The target was a TonB C-terminal domain-containing protein from Sphingomonadaceae.

Target sequence: MITAILLAAQLAGASPMPMPPQDWSALHPLPYSRDPDDGANLSSFVRAEVKAGRCNAATPSPQGYVLKVDLAVLVGAGGQPKRVVPRAIACPSVEQYAAGLVSSMARGNIAPGVADIDTWYRTSLTFSWSA

Starting antibody Fv, with heavy (HC) and light (LC) chains each numbered sequentially: VH: EVQLVESGGGLVKPGGSLKLSCAASGFTFDVYFMSWVRQTPEKRLEWVATIVGDGKFKSYPDSVKGRFTISRDNAKNTLYLQMSSLRSEDTAMYYCARLDFFGAYWGQGTLVTVSS VL: DIEMTQSHKFMSTSVGDRVSITCKASQDIDDKLAWYQQKPGQSPKLLLYSASTRATGVPDRFTGSGSGTDFTFTISSVNAEDLAVYYCQQYFDFLFTFGGGTKVEIK

Structure prediction before any mutation:
């Protein structure tokens, strides 16, 4: 359809974004210099989103509920995170919360010795709470 | 309705300290991450601190890191900003804010003036 | 830090005109961009989030577009009450940076 092509061209005015590979299993873990706090300690916002019905990605556990967010992180030659991409889980607020946490945890906190080429890494945050 | 009311601003000499407070009401305070944002005399908006709901994660820009400390008392529904080693460029209106991804709530601000 | 640039500090307009304000991010922020309106003596008020979604109660004349690094805020037909400073803000991370602001005024 000509109309669909014109709409896509209108939306394509933004610069292309670097994207992680489709398969994250080959990515090395994000090498933090200092271990950040576990995502479980940061769970009150995530619990509220699940309780409000805005997120259905939590799974049951013996102690209550667990929600894991996987993230890909592009690290530039200077060792700073250039892009943090959460895996989509149909929970935009939780995805963005997790991305914001990882961006902040990684800032100034990536192990030295990274090559001078932009490199994708993987990491995750696990949120948990009792029923 | 969400209400955020800042207090504790005033005139202080360079090198001095102030502690700002923000009384929150109309929402479940301990669920939400909270922020301080300042507006300079030139009308620039500058983020200065964020703290998550349980208080265990805090973030700051380099311009205030090491000089400002954000904290919260969830039992009192109160957000704090402890400022030290104040400089003239810290002169600004300081807003308490709840900057949700789908909404935003701001207080009226409290003025901090750093001058000799 | 993610730097947010609004290239015009002032935009001259008349009531009924269409006004567009641009904002550029120093890195890709996806659609994690908000637009605020600040009238004299008031706190900032959220108009748009996710680059294009209107906050509750915001009139249809306020629209936004863009993703990645280049964003546009548009008032389709300016009212007298729209004379304010408009700020973009990224929320891609917790270092919430703001653009320098664009004042919409009549000349």

All complexes were modeled, and all binding outcomes were predicted from them rather than measured.

The first mutant combined HC V52->W, HC G53->N, LC Q27->L and LC K32->Y, and was a predicted loss for binding. LC K32 had rested against target Q96, while the other three residues had only grazed the target. The mutant could not be placed reliably. Added bulk may have crowded the interface, but no single mutation could be blamed.

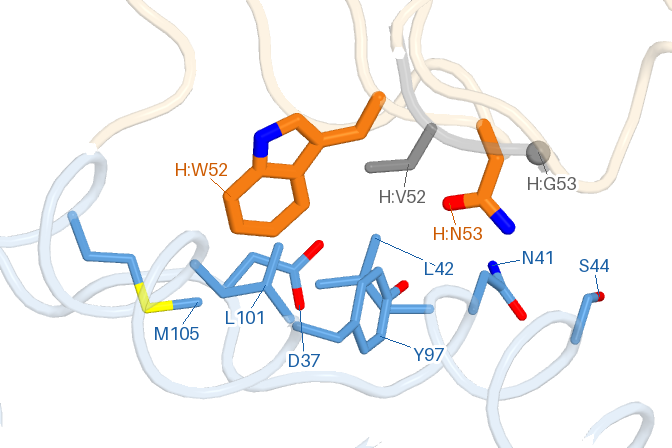
HC V52->W and G53->N, with old side chains gray, new ones orange, and target residues, including L42, S44 and Y97, blue. Dashes in these pictures mark polar contacts in a single prediction; only those that persist from model to model count as bonds in the text.

HC F101->Y amounted to a predicted setback. In CDR-H3, the phenylalanine had nestled among target F45, S93, Q96 and Y97, and the tyrosine gave no dependable complex. Its hydroxyl was perhaps costly to bury in this partly aromatic patch.

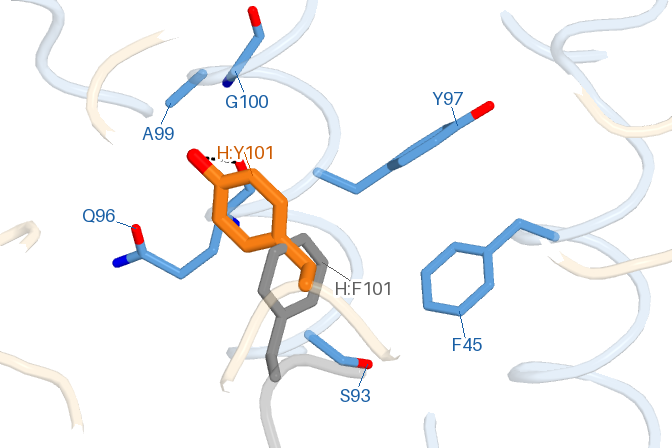
HC F101->Y beside target F45, S93, Q96 and Y97.

For LC F94->P, the prediction was weaker binding than in the working design. This CDR-L3 ring had covered Y97, G100 and L101 on a target helix, and without it the binding geometry was uncertain. Glycine leaves room for a ring to lie close to a helix, and proline probably could not fill that space.

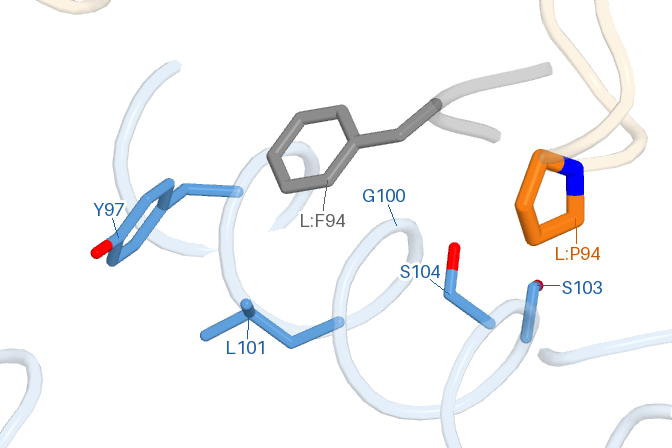
LC F94->P, overlaid on the earlier pose, with target Y97, G100 and L101.

HC F57->Y was expected to weaken binding. The CDR-H2 phenylalanine had touched target L101, S104 and M105, whereas the mutant had no well-defined placement. The rigid ring may have held the new hydroxyl where it lacked a partner.

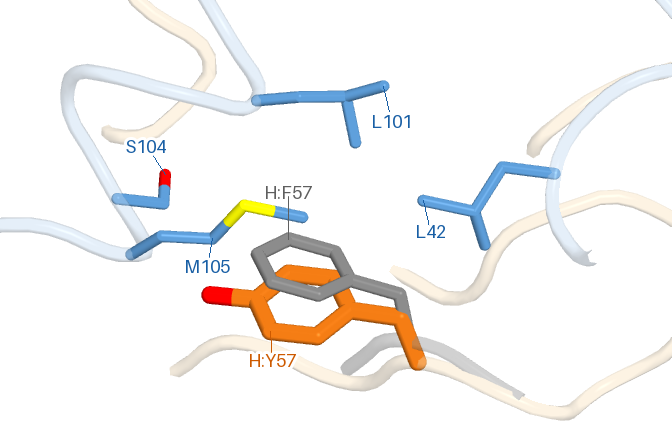
HC F57->Y, overlaid on the earlier pose, with target L101, S104 and M105.

Upon LC D30->Y and LC D93->S, the complex was predicted to form less readily. LC D30 had lain at the edge of target M17 and R83, and LC D93 against target S103. Removing two negative charges may have reduced attraction to the site's arginines, but there was no reliable model to show this.

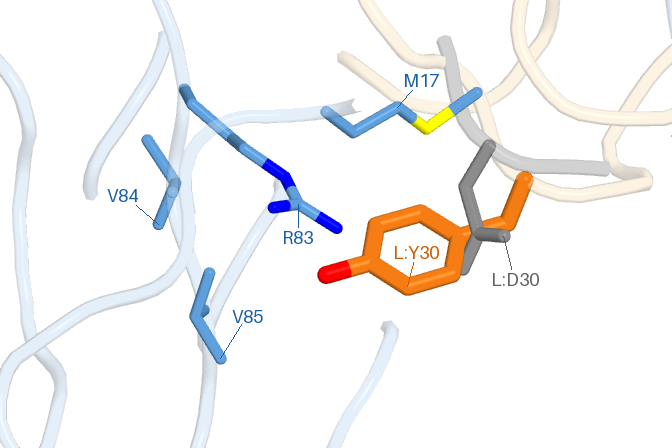
LC D30->Y near target M17 and R83.

With LC D28->Y, predicted affinity rose sharply. The CDR-L1 aspartate had contacted target M17 and formed a salt bridge with R83, while the tyrosine lay against target K82 instead. Elsewhere, LC K32 gained a hydrogen bond to target Q96, LC S67 met target M17, and HC V31 met target S44. An aromatic ring can pack along the hydrocarbon stem of a lysine, and this, with the wider adjustment, apparently outweighed the salt bridge. The mutant became the working design.

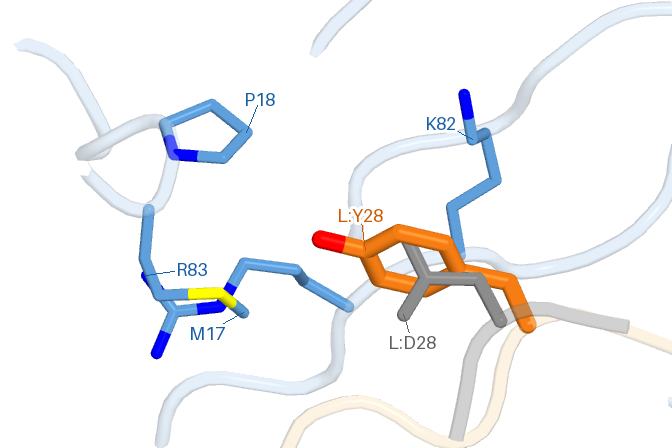
LC D28->Y near target M17, K82 and R83, with the old binder overlaid on the new pose.

HC V31->F was, by prediction, a non-event for binding. The CDR-H1 valine had touched target S44 and A48. Phenylalanine touched target A48 and K51 and made a main-chain hydrogen bond with F45. The new contacts brought no clear advantage, and valine was retained.

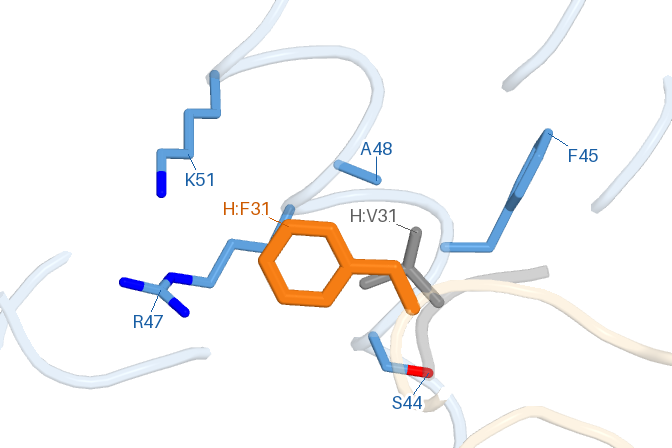
HC V31->F beside target S44, F45, A48 and K51.

Taken together, HC D54->N and LC Y28->D were a predicted setback. In CDR-H2, the aspartate had hydrogen-bonded to the backbone of target L42 and S43, whereas asparagine bonded to that of N41. The LC reversion exchanged target K82 for M17, and the bond from LC K32 to target Q96 disappeared. Undoing the earlier gain could have explained the decline, so the asparagine's own effect remained unknown.

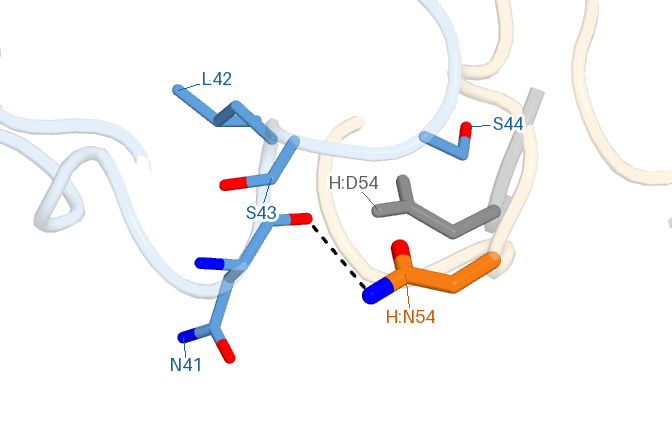
HC D54->N beside target N41, L42, S43 and S44.

For LC Y28->D with LC Y91->R, predicted binding fell far below that of the working design. The tyrosines had contacted target K82 and Q96, respectively, and no trustworthy complex emerged without them. The reversion probably contributed, and the arginine's share could not be separated from it.

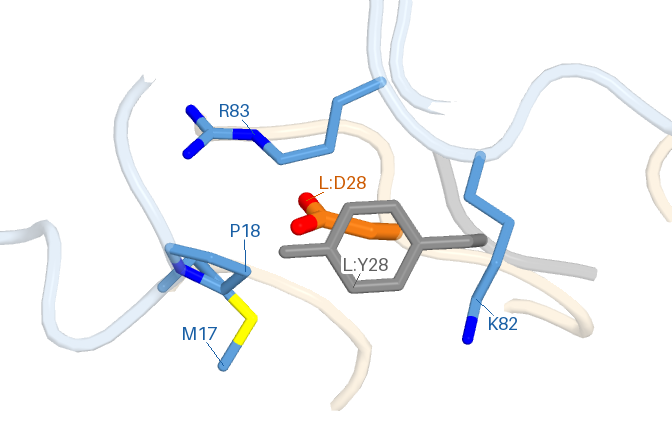
LC Y28->D near target M17, K82 and R83.

LC D30->S was expected to weaken binding greatly. In the working design, this CDR-L1 aspartate lay against target M17 and R83 and formed a salt bridge with the arginine. The mutant could not be positioned with confidence, plausibly because a short, neutral serine could not replace the charge pair.

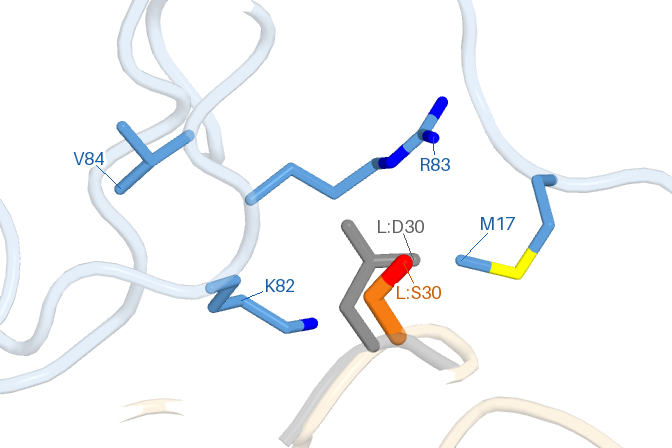
LC D30->S, overlaid on the earlier pose, with target M17 and R83.

Upon LC Y28->D and LC Y91->L, complex formation was predicted to be less favorable. LC residue 28 again moved from target K82 to M17, and the leucine scarcely reached target Q96, which tyrosine had contacted. HC Y32 and HC F102 also lost their contacts with target F45 and P92, respectively, suggesting a disturbance that spread across both chains.

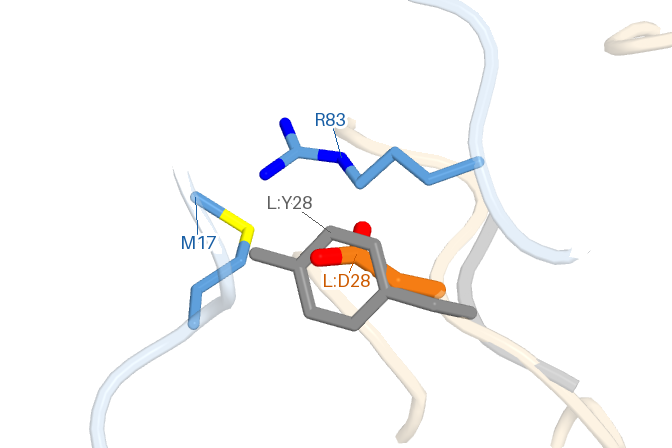
LC Y28->D near target M17 and R83, with the old binder overlaid on the new pose.

With LC D30->I, predicted affinity dropped steeply. Isoleucine could not form the salt bridge to target R83, and no reliable arrangement was found. Since both a small polar and a hydrophobic replacement had fared badly, the negative charge was probably what mattered in this working design.

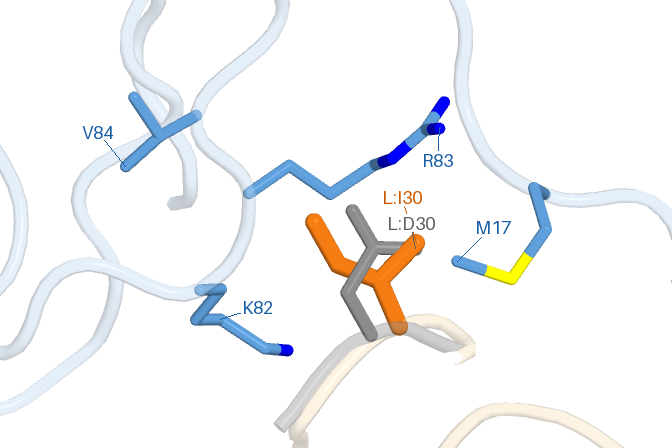
LC D30->I, overlaid on the earlier pose, with target M17 and R83.

HC D54->E was a predicted gain for binding. Where aspartate had bonded to the backbone of target L42 and S43, glutamate bonded to that of S43 and S44 and to the S44 side chain. It also packed against target N41, L42 and S44. The extra methylene presumably let the same charge reach a better set of hydrogen-bond donors. The mutation was carried forward.

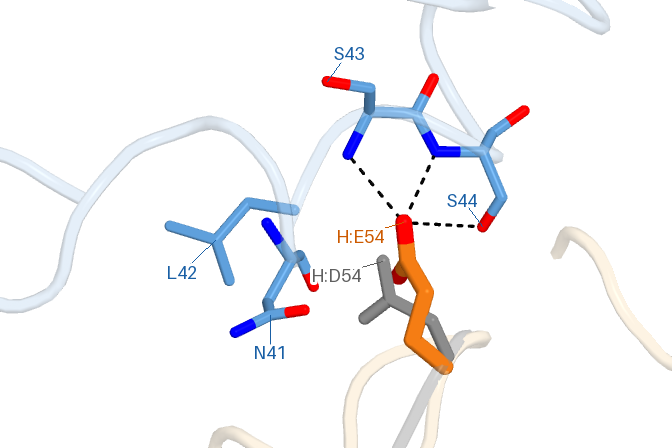
HC D54->E beside target N41, L42, S43 and S44.

The net prediction for HC F101->Y with LC D31->S was a setback. Tyrosine kept the phenylalanine's contacts with target Q96 and Y97, and LC residue 31 had no steady contact before or after. The contacts did not explain the decline, although it agreed with the earlier result for HC F101->Y alone.

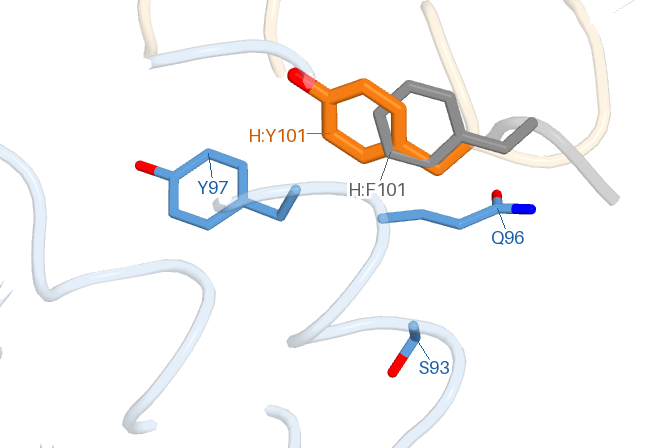
HC F101->Y beside target S93, Q96 and Y97.

For HC V31->F, now in the presence of HC E54, the call was weaker predicted binding. The ring again gave up valine's contact with target S44, this time touching R47, A48 and K51, and the main-chain bond to target F45 reappeared. Meanwhile, LC D93 lost a salt bridge to target R107. A once-neutral mutation had become unfavorable, perhaps because the binder shifted to accommodate it.

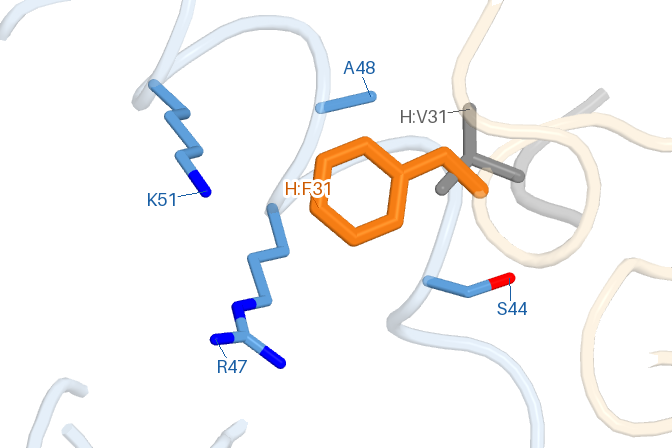
HC V31->F beside target S44, R47, A48 and K51.

The combination of HC K56->N, HC F57->E, LC Y91->K and LC F92->S was expected to improve binding. In CDR-H2, HC N56 hydrogen-bonded to the backbone of target N41, a residue the lysine had simply leaned on. HC F57 had by now been packing only against target L42. Glutamate added target L101 and M105 and a hydrogen bond to S104, suggesting that a flexible stem with a polar tip suited this mixed surface. Nearby, HC S59 and HC Y60 gained hydrogen bonds to target S104 and R107, respectively.

CDR-L3, in contrast, gave up contacts. LC K91 only brushed target Q96, and LC S92 kept none of the phenylalanine's contacts with target P81, K82, R83 and S103. All four mutations entered the working design, with their individual contributions unresolved.

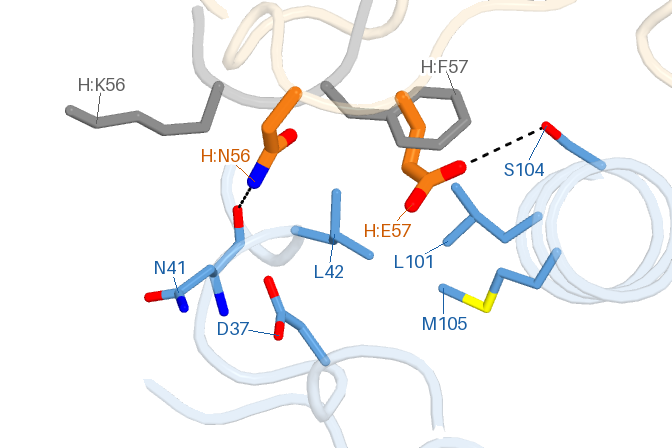
HC F57->E and K56->N among target N41, L42, L101, S104 and M105.

Upon HC F101->P and LC Y28->I, the complex was predicted to form more readily. Proline stayed against target S93 and Q96 but relinquished F45 and Y97, and HC V52 now contacted target Y97. LC I28 exchanged the tyrosine's packing against target M17 and R83 for contact with M19 and a backbone hydrogen bond to R83. The LC D30 salt bridge was lost, so it appeared dispensable in this setting. Proline may have stiffened CDR-H3, and isoleucine may have suited the nonpolar methionine, but neither was tested alone. Both were kept.

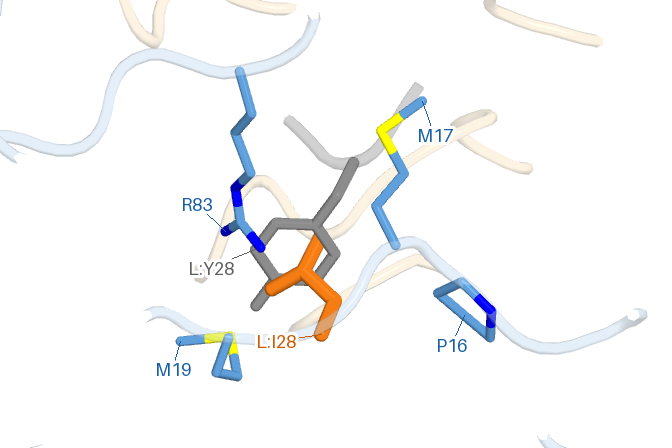
LC Y28->I near target M17, M19 and R83.

This last mutant was the best design overall, with far better predicted binding than the start. It carried HC D54->E, K56->N, F57->E and F101->P, together with LC D28->I, Y91->K and F92->S.

Final sequence: VH: EVQLVESGGGLVKPGGSLKLSCAASGFTFDVYFMSWVRQTPEKRLEWVATIVGEGNEKSYPDSVKGRFTISRDNAKNTLYLQMSSLRSEDTAMYYCARLDPFGAYWGQGTLVTVSS VL: DIEMTQSHKFMSTSVGDRVSITCKASQIIDDKLAWYQQKPGQSPKLLLYSASTRATGVPDRFTGSGSGTDFTFTISSVNAEDLAVYYCQQKSDFLFTFGGGTKVEIK

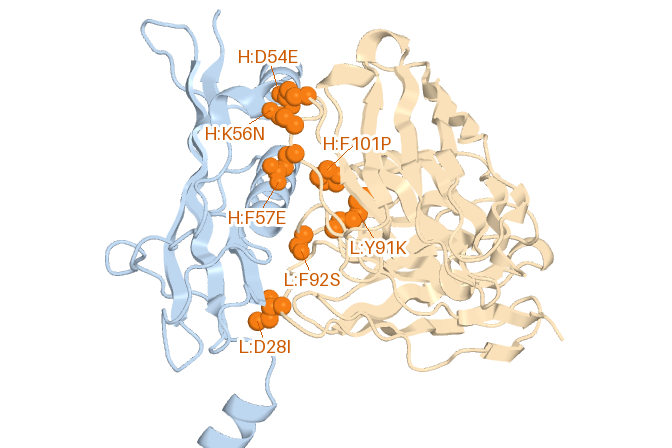
The final complex, with the target pale blue, the binder pale orange, and side chains that differ from the start as orange spheres.

The predictions favored a binder with hydrogen-bonding side chains in CDR-H2. The clearest case was glutamate at HC 54, facing target N41 through S44. Asparagine at HC 56 and glutamate at HC 57, bonding to target N41 and S104, were supported only as part of a group. Nonpolar helical surface was covered by rings, with HC Y32 and HC F33 on target F45, and LC F94 across target Y97, G100 and L101. Near target R83, LC 28 fared better with tyrosine or, alongside HC P101, isoleucine than with aspartate. The acidic LC D1 paired with target R107.

The predictions disfavored tyrosine at HC 57 or HC 101, although neither position required phenylalanine. They also argued against proline at LC 94, against enlarging HC V31 to phenylalanine, and against removing the charge of LC D30 while it was paired with target R83.